Review of a minibinder against G10 protein

A helical leucine stood out at the binding site on the eukaryotic G10 protein: side chains from both the first and third helices of the starting 84-residue minibinder converged on it. All structures here were predicted, and the binding outcomes were computed from their interfaces rather than measured.

Target sequence: MVARKPPADYVKVQPTLDAFAKKLKDLSRDDSLWEVLKINHQRSRYIYEMYYKKKLISKELYSWLGKKKVIDINLIAKWRKQGYENLCCLKCISEKTCICRVPHQNDFKQCVNCGCKGCASSD

Starting binder: GSLSSEEEEEEDEDLFLNYLTDVPMILLHSPSKKPFTLEQVIALLKERMAEEGVADIFEKMKDKLRDRLEKVAEMVNEHIRLNQ

A model of the two together, with the target as the first chain:
Amino acid sequence: MVARKPPADYVKVQPTLDAFAKKLKDLSRDDSLWEVLKINHQRSRYIYEMYYKKKLISKELYSWLGKKKVIDINLIAKWRKQGYENLCCLKCISEKTCICRVPHQNDFKQCVNCGCKGCASSD
Amino acid sequence: GSLSSEEEEEEDEDLFLNYLTDVPMILLHSPSKKPFTLEQVIALLKERMAEEGVADIFEKMKDKLRDRLEKVAEMVNEHIRLNQ
């Protein structure tokens, strides 16, 4: 099972993650499902950059955050692949290519799956 | 320390809510053409938390966080209605 006590370096990311947790708790009936998906994306991206790009947090903390479901490890795995570094969500690659993944779409405004304004993610 | 039981409750609540955050994407992959019931949302969350070894936290928190479960079901159903 997942340890209740976080690794010692949790303090490095705690204020930012607490802010995301508060945003999730504060969502109202007037907020769309897109806001939930956006917050999931944002906090996963923050930890992805802290761990893989900046190398500022330990493997132990990264693993612990994944086990606590604070971050979307499947989405992060896609961000590590060439062409998918900015993938908006996993639904946009599930059954067929979503239009938000096609680069340079002038008429495109927002993805119906997650509300993103275009991620241009393709193989 | 002296507040560890309150801290555990907040941690269990946060864990429950984190698992609940995954549920909308799973439901939207379903081919269903009709609204999901609260019971379907609860059953899916229960299954997911049990698969991850935290069924005890699901049982502990489900009644306390029922209004959040209802809100997520409403958000998913509104999303389905607007995009069909």

That leucine, target L33, formed a hydrophobic patch with V36 and L37. Much of the remaining site was basic, including target R4, K25, R29, K68, K69 and K91. Binder helix 1 ran from acidic residues near target R4, past the patch, to target K91, while helix 3 followed the target from K25 to V36. Each variant was made from, and compared with, the best design so far, called the template.

1. Grafting L15F onto the starting template loosened its predicted grip on the target. Leucine and phenylalanine at this helix 1 position both lay against target K68, so the larger ring found no new partner. Elsewhere, binder T21 shifted from target N40 to L24 and V36, and binder H79 lost target W34. These changes did not clearly explain the decline, and L15 stayed.

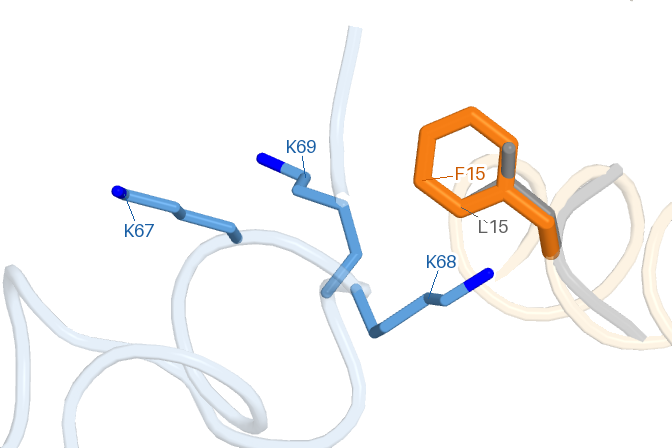
L15F near target K67, K68 and K69, with the old side chain in gray, the new one in orange and target residues in blue. These views use one predicted model apiece and draw its polar contacts as dashes; a bond that most other predictions lack is treated as absent in the text.

2. With Y19F/D22S, the binder was predicted to grip the target better. In helix 1, phenylalanine kept the tyrosine's contact with target K69, while serine gave up the aspartate's salt bridge to that lysine and had no stable partner. Shedding a hydroxyl and a charge may have lowered the cost of excluding water, but neither mutation was tested alone. Both entered the template.

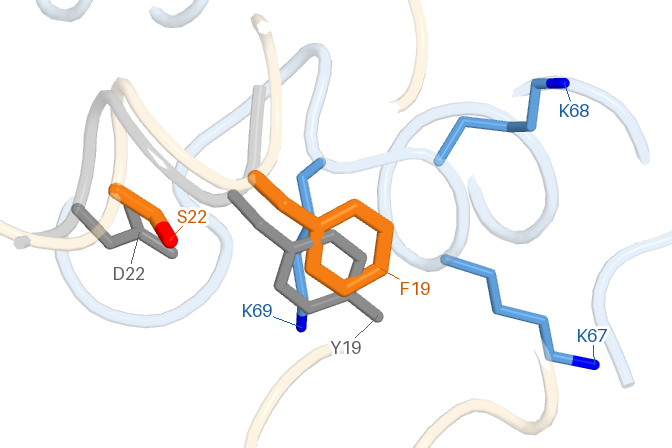
Y19F/D22S beside target K67, K68 and K69.

3. H29L, at the far end of binder helix 1, strengthened modelled binding. Leucine rested against target L90 and K91, as histidine had, and nearby binder M25 gained contact with target L90. A nonpolar side chain probably made a better match for a surface formed by a leucine and the hydrocarbon stem of a lysine. H29L was carried forward.

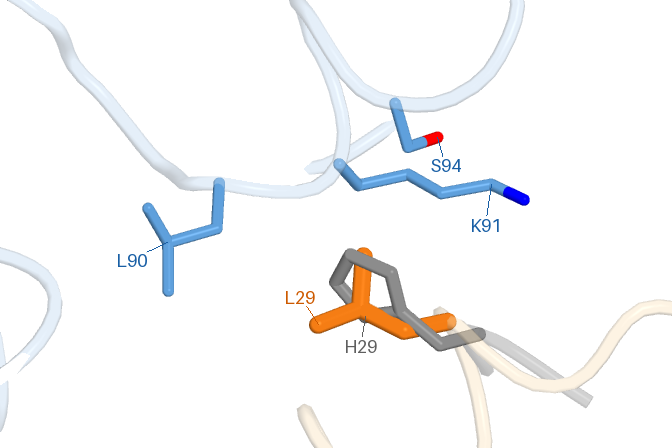
H29L with target L90, K91 and S94.

4. Variant M25L had lower computed affinity than the template. From helix 1, methionine had reached target L37, C89, L90 and K91, whereas leucine touched only L90. Both side chains are hydrophobic, which suggested a problem of shape: in this template, a shorter, branched residue apparently could not span the same surface. The template kept M25.

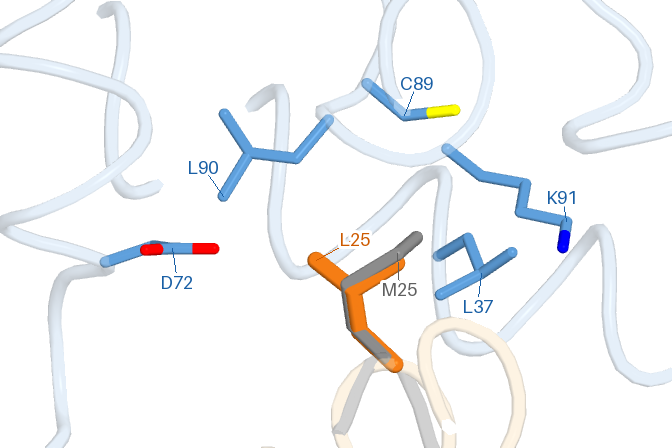
M25L among target L37, D72, C89, L90 and K91.

5. The short version for R68K was likely no change in binding. The helix 3 arginine had hydrogen-bonded to the backbone of target L24 and K25 and leaned against K25. Lysine retained the bond to K25 along with the positive charge, which seemed sufficient here. The mutation was not adopted.

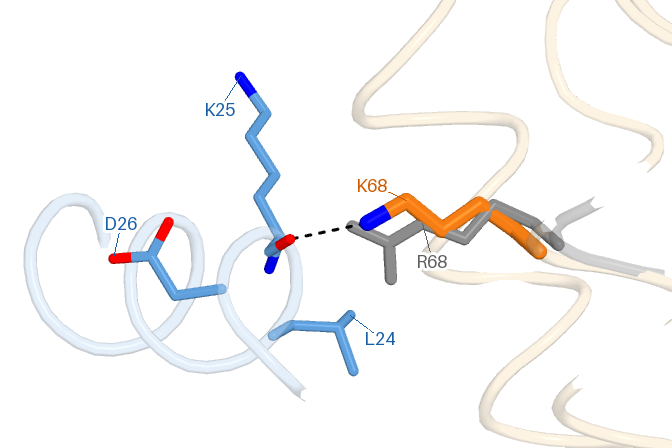
R68K next to target L24, K25 and D26.

6. Adding M25Q/N83Q to the template weakened its predicted hold. Glutamine at binder position 25 kept target L37 but lost C89, L90 and K91. At the end of helix 3, Q83 made a hydrogen bond to the backbone of target V112, which asparagine had only grazed. Lost packing around the polar Q25 was a plausible cause, though the two effects were not separated. Neither mutation was kept.

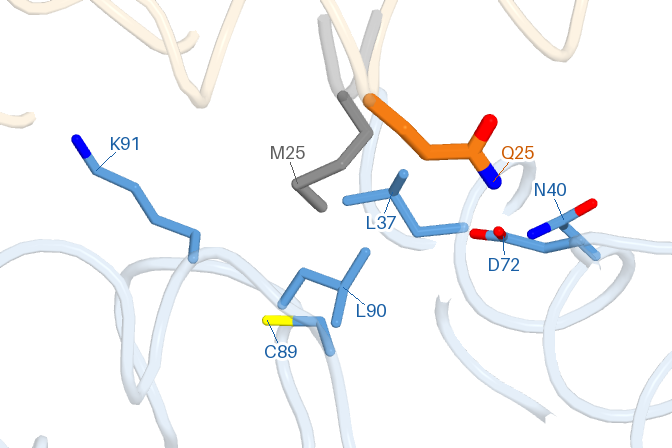
M25Q with target L37, N40, C89, L90 and K91.

7. With T21L, the binder gripped the target less well in the model. Threonine in helix 1 had only skirted target L24, V36, N40 and R43, and leucine settled against target L24 and V36. However, binder M25, a helical turn away, lost target C89, L90 and K91. The added bulk may have gained local packing at its neighbour's expense, and T21 remained.

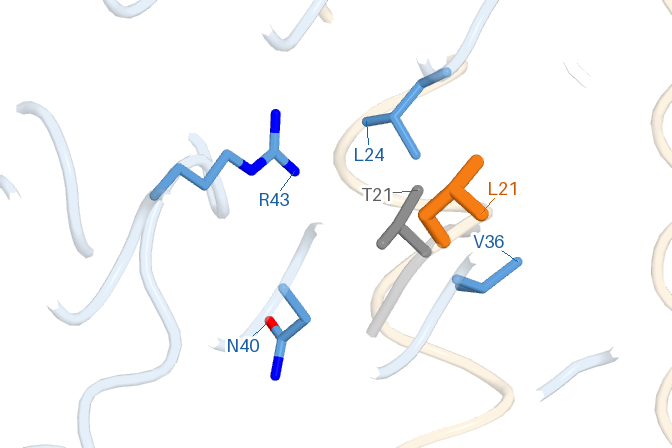
T21L facing target L24, V36, N40 and R43.

8. K71I, in binder helix 3, left predicted binding about as it was. Lysine had lain along the target loop from L27 to R29, hydrogen-bonding to the backbone of L27 and S28. Isoleucine kept only the contact with R29. Binder R68 picked up a bond to the backbone of target L27, perhaps offsetting the loss. The template retained K71.

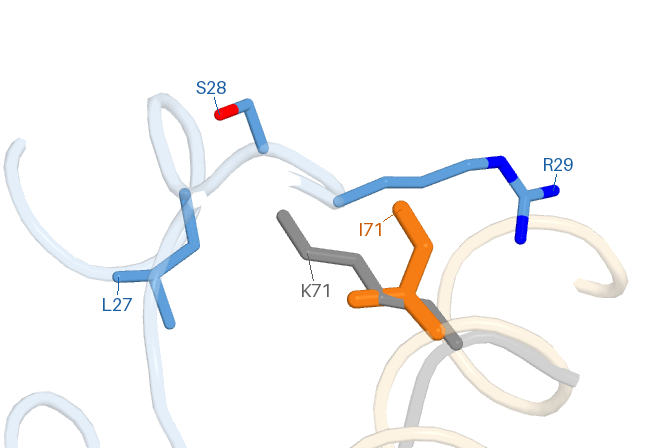
K71I alongside target L27, S28 and R29.

9. Variant V76S fell below the template in predicted affinity. The helix 3 valine had sat against target L33, which serine hardly reached, and binder L28 lost its own contact with L33 as well. A small polar residue probably left the hydrophobic enclosure around that leucine incomplete. V76 was retained.

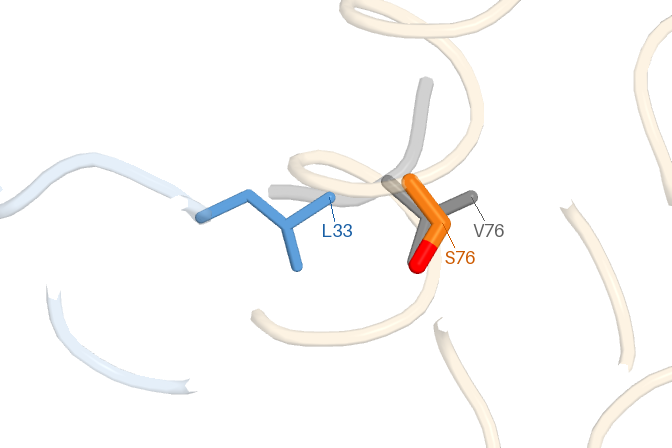
V76S opposite target L33.

10. For D14T, the likely result was unchanged binding. Aspartate in helix 1 had formed a salt bridge with target K25, while threonine made only glancing contact. Ion pairs open to water often contribute little, because each partner is already well solvated when apart, and that may have applied here. D14 stayed in the template.

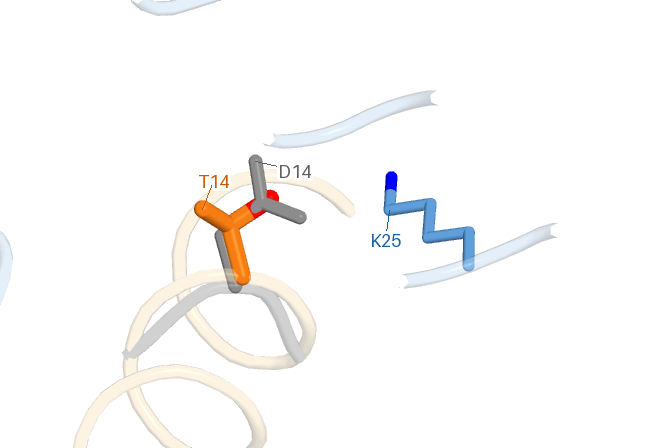
D14T near target K25.

11. Grafting P24L onto the template improved its modelled grip. Proline had touched target L33, and leucine extended across both L33 and V36. Binder M25 meanwhile gave up target C89 and L90. Fuller coverage of the hydrophobic patch probably helped, as might the return of a backbone amide hydrogen to helix 1, which proline cannot supply. P24L joined the template.

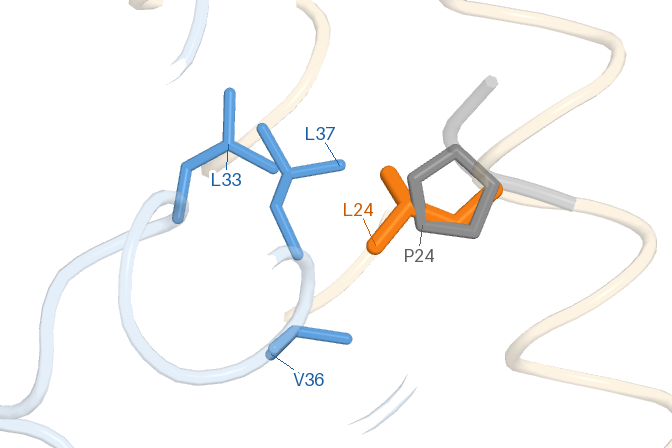
P24L with target L33, V36 and L37.

12. With N18T, the binder was expected to hold the target less tightly. Threonine preserved the asparagine's hydrogen bond to target R43 and its contact with K69, and it added V70. The local contacts therefore did not explain the loss, although a beta-branched side chain may have sat less comfortably in helix 1. The template kept N18.

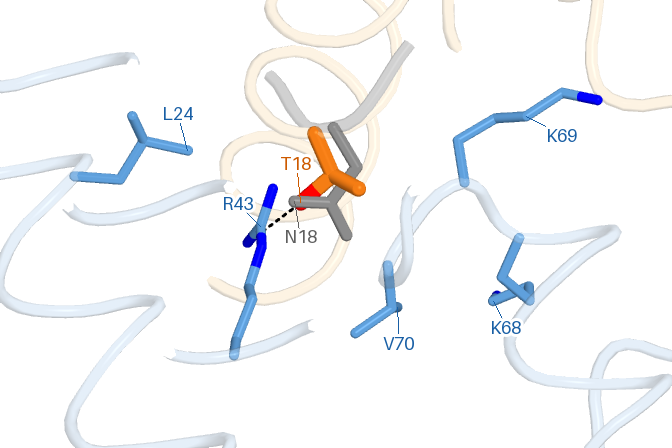
N18T among target L24, R43, K68, K69 and V70.

13. M25L/E74D, in binder helices 1 and 3, left computed binding essentially as it was. Leucine kept target N40 and exchanged L37 for D72, while aspartate maintained the glutamate's salt bridge to target R29. M25L alone had been unfavourable in variant 4, but methionine no longer reached target C89 to K91 and perhaps had less to lose. Compensation by E74D could not be excluded. Neither mutation was adopted.

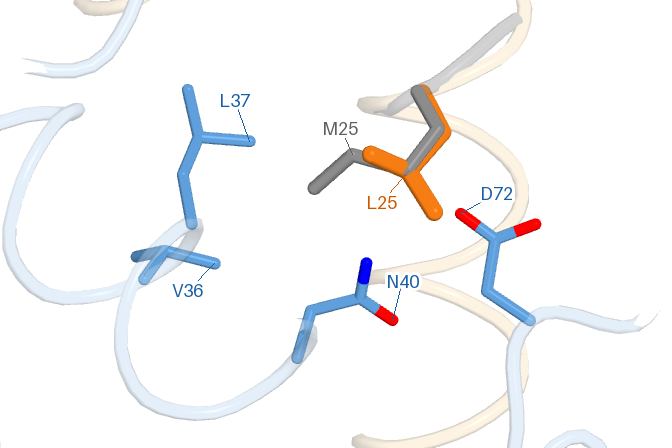
M25L beside target V36, L37, N40 and D72.

14. Variant E11Q roughly matched the template in predicted affinity. Neutralizing this glutamate early in helix 1 removed its salt bridge to target R4, and binder E8 lost its hold on R4 too. That arginine lay in a loop near the target's amino terminus, where mobility and exposure to water may have limited the value of any single pairing. E11 remained.

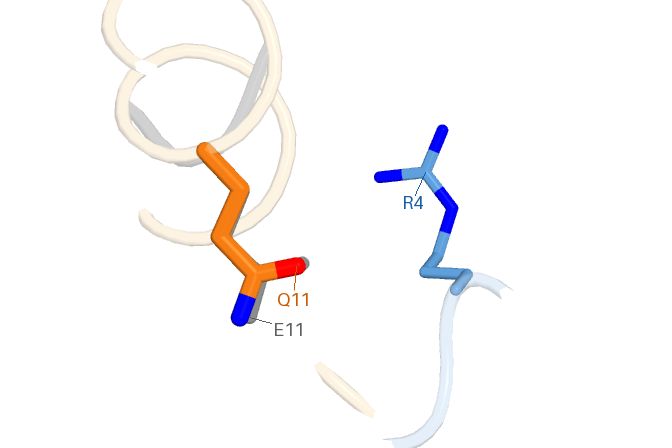
E11Q next to target R4.

15. In short, L3F/E8S likely made no difference to binding. Binder L3, in the opening loop, had only brushed target R4, whereas E8 in helix 1 had formed a salt bridge with it. Neither replacement made lasting contact with the target, and the bridge from binder D12 to R4 also disappeared. This again suggested a peripheral role for the region, and the pair was set aside.

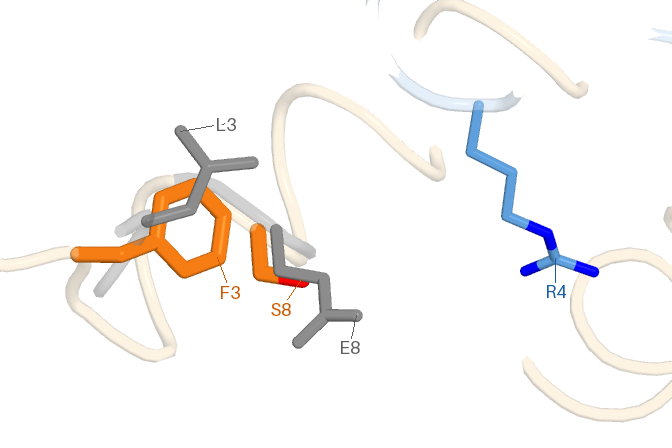
L3F/E8S with target R4.

16. Placing E8G on the template left its predicted grip about the same. Glycine had no side chain to offer target R4, and the salt bridge from binder E11 was lost as well. The single mutation supported the inference from the preceding pair that position 8 did not need an acid. It was not carried forward.

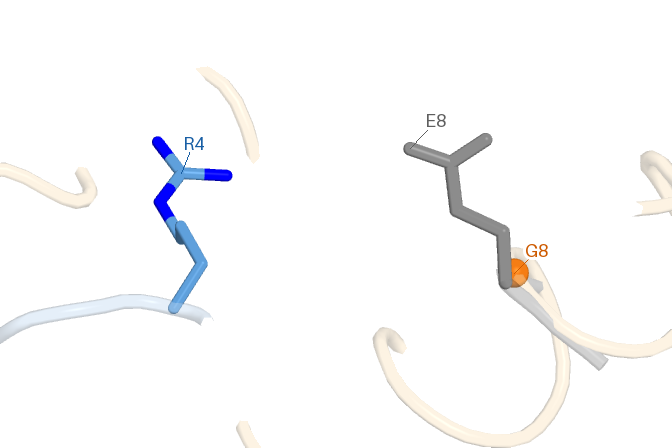
E8G near target R4.

17. With L15E, the modelled binder held the target about as well as before. Glutamate lay against target K68, as leucine had, and added a salt bridge to it, while binder E8 lost target R4. The new ion pair may have merely repaid the cost of partly desolvating its charges. L15 stayed.

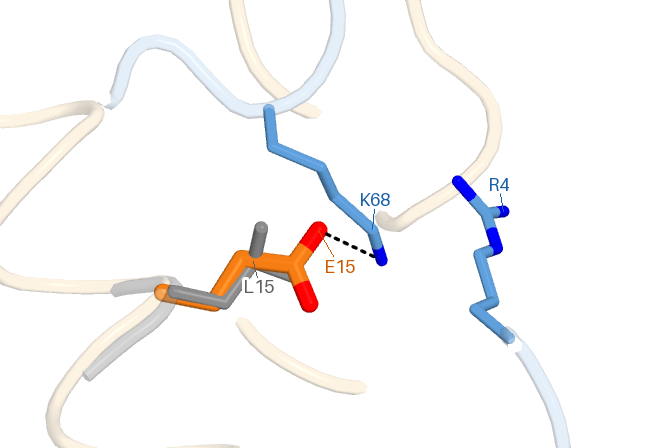
L15E with target R4 and K68.

18. L24K, in binder helix 1, weakened predicted binding. Leucine had covered target L33 and V36, but lysine lost L33 and scarcely met V36. Its charged tip probably favoured water over the nonpolar patch. That reading agreed with the earlier gain from proline to leucine, and the template kept its leucine.

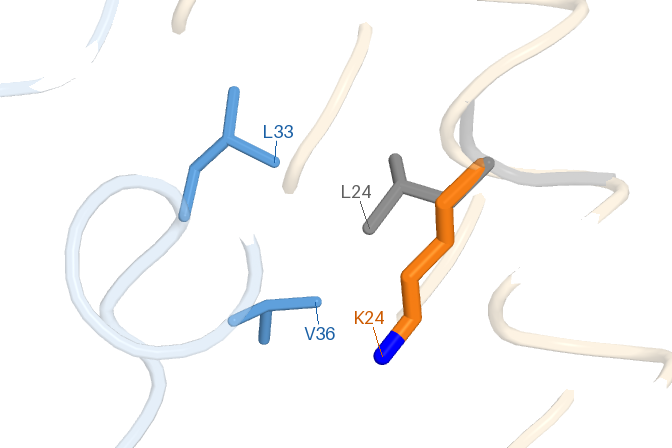
Binder mutation L24K opposite target L33 and V36.

The best design overall was variant 11, which carried Y19F/D22S/P24L/H29L. It was predicted to bind far better than the starting design, and its interface was modelled with confidence.

Final binder: GSLSSEEEEEEDEDLFLNFLTSVLMILLLSPSKKPFTLEQVIALLKERMAEEGVADIFEKMKDKLRDRLEKVAEMVNEHIRLNQ

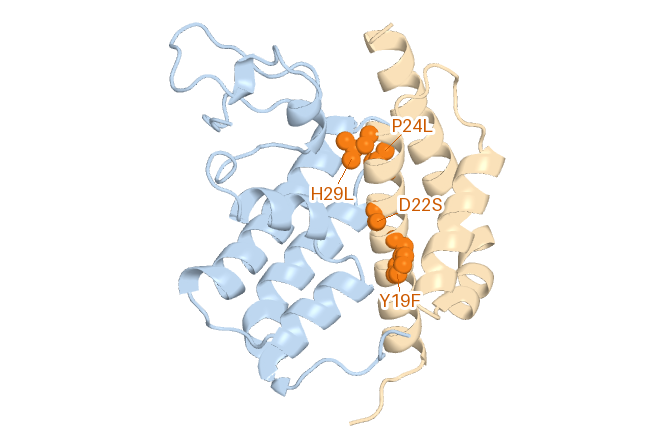
The whole final complex, with the target in pale blue, the binder in pale orange and the side chains that differ from the start as orange spheres.

Above all, the predictions favoured nonpolar coverage of target L33 and V36. Binder L24 and M75 covered both, with L28 and H79 also meeting target L33. Lysine at binder position 24 and serine at 76 were unfavourable, leaving leucine and valine as the preferred residues there. Against target L90 and K91, leucine at binder position 29 was preferred to histidine. Methionine was the safest choice at binder position 25, where tolerance of leucine seemed to depend on context.

Near target R43, K68 and K69, the predictions favoured binder N18 over threonine, and F19 with S22 as a pair. Extra bulk was not a general remedy, since phenylalanine at binder position 15 and leucine at 21 both lowered predicted affinity. Binder positions 68 and 71 tolerated losing hydrogen bonds to the target backbone, and individual salt bridges to target R4, K25 or K68 made little computed difference. The models rewarded well-fitted hydrophobic side chains at binder positions 24 and 29 more than charge pairing around the rim.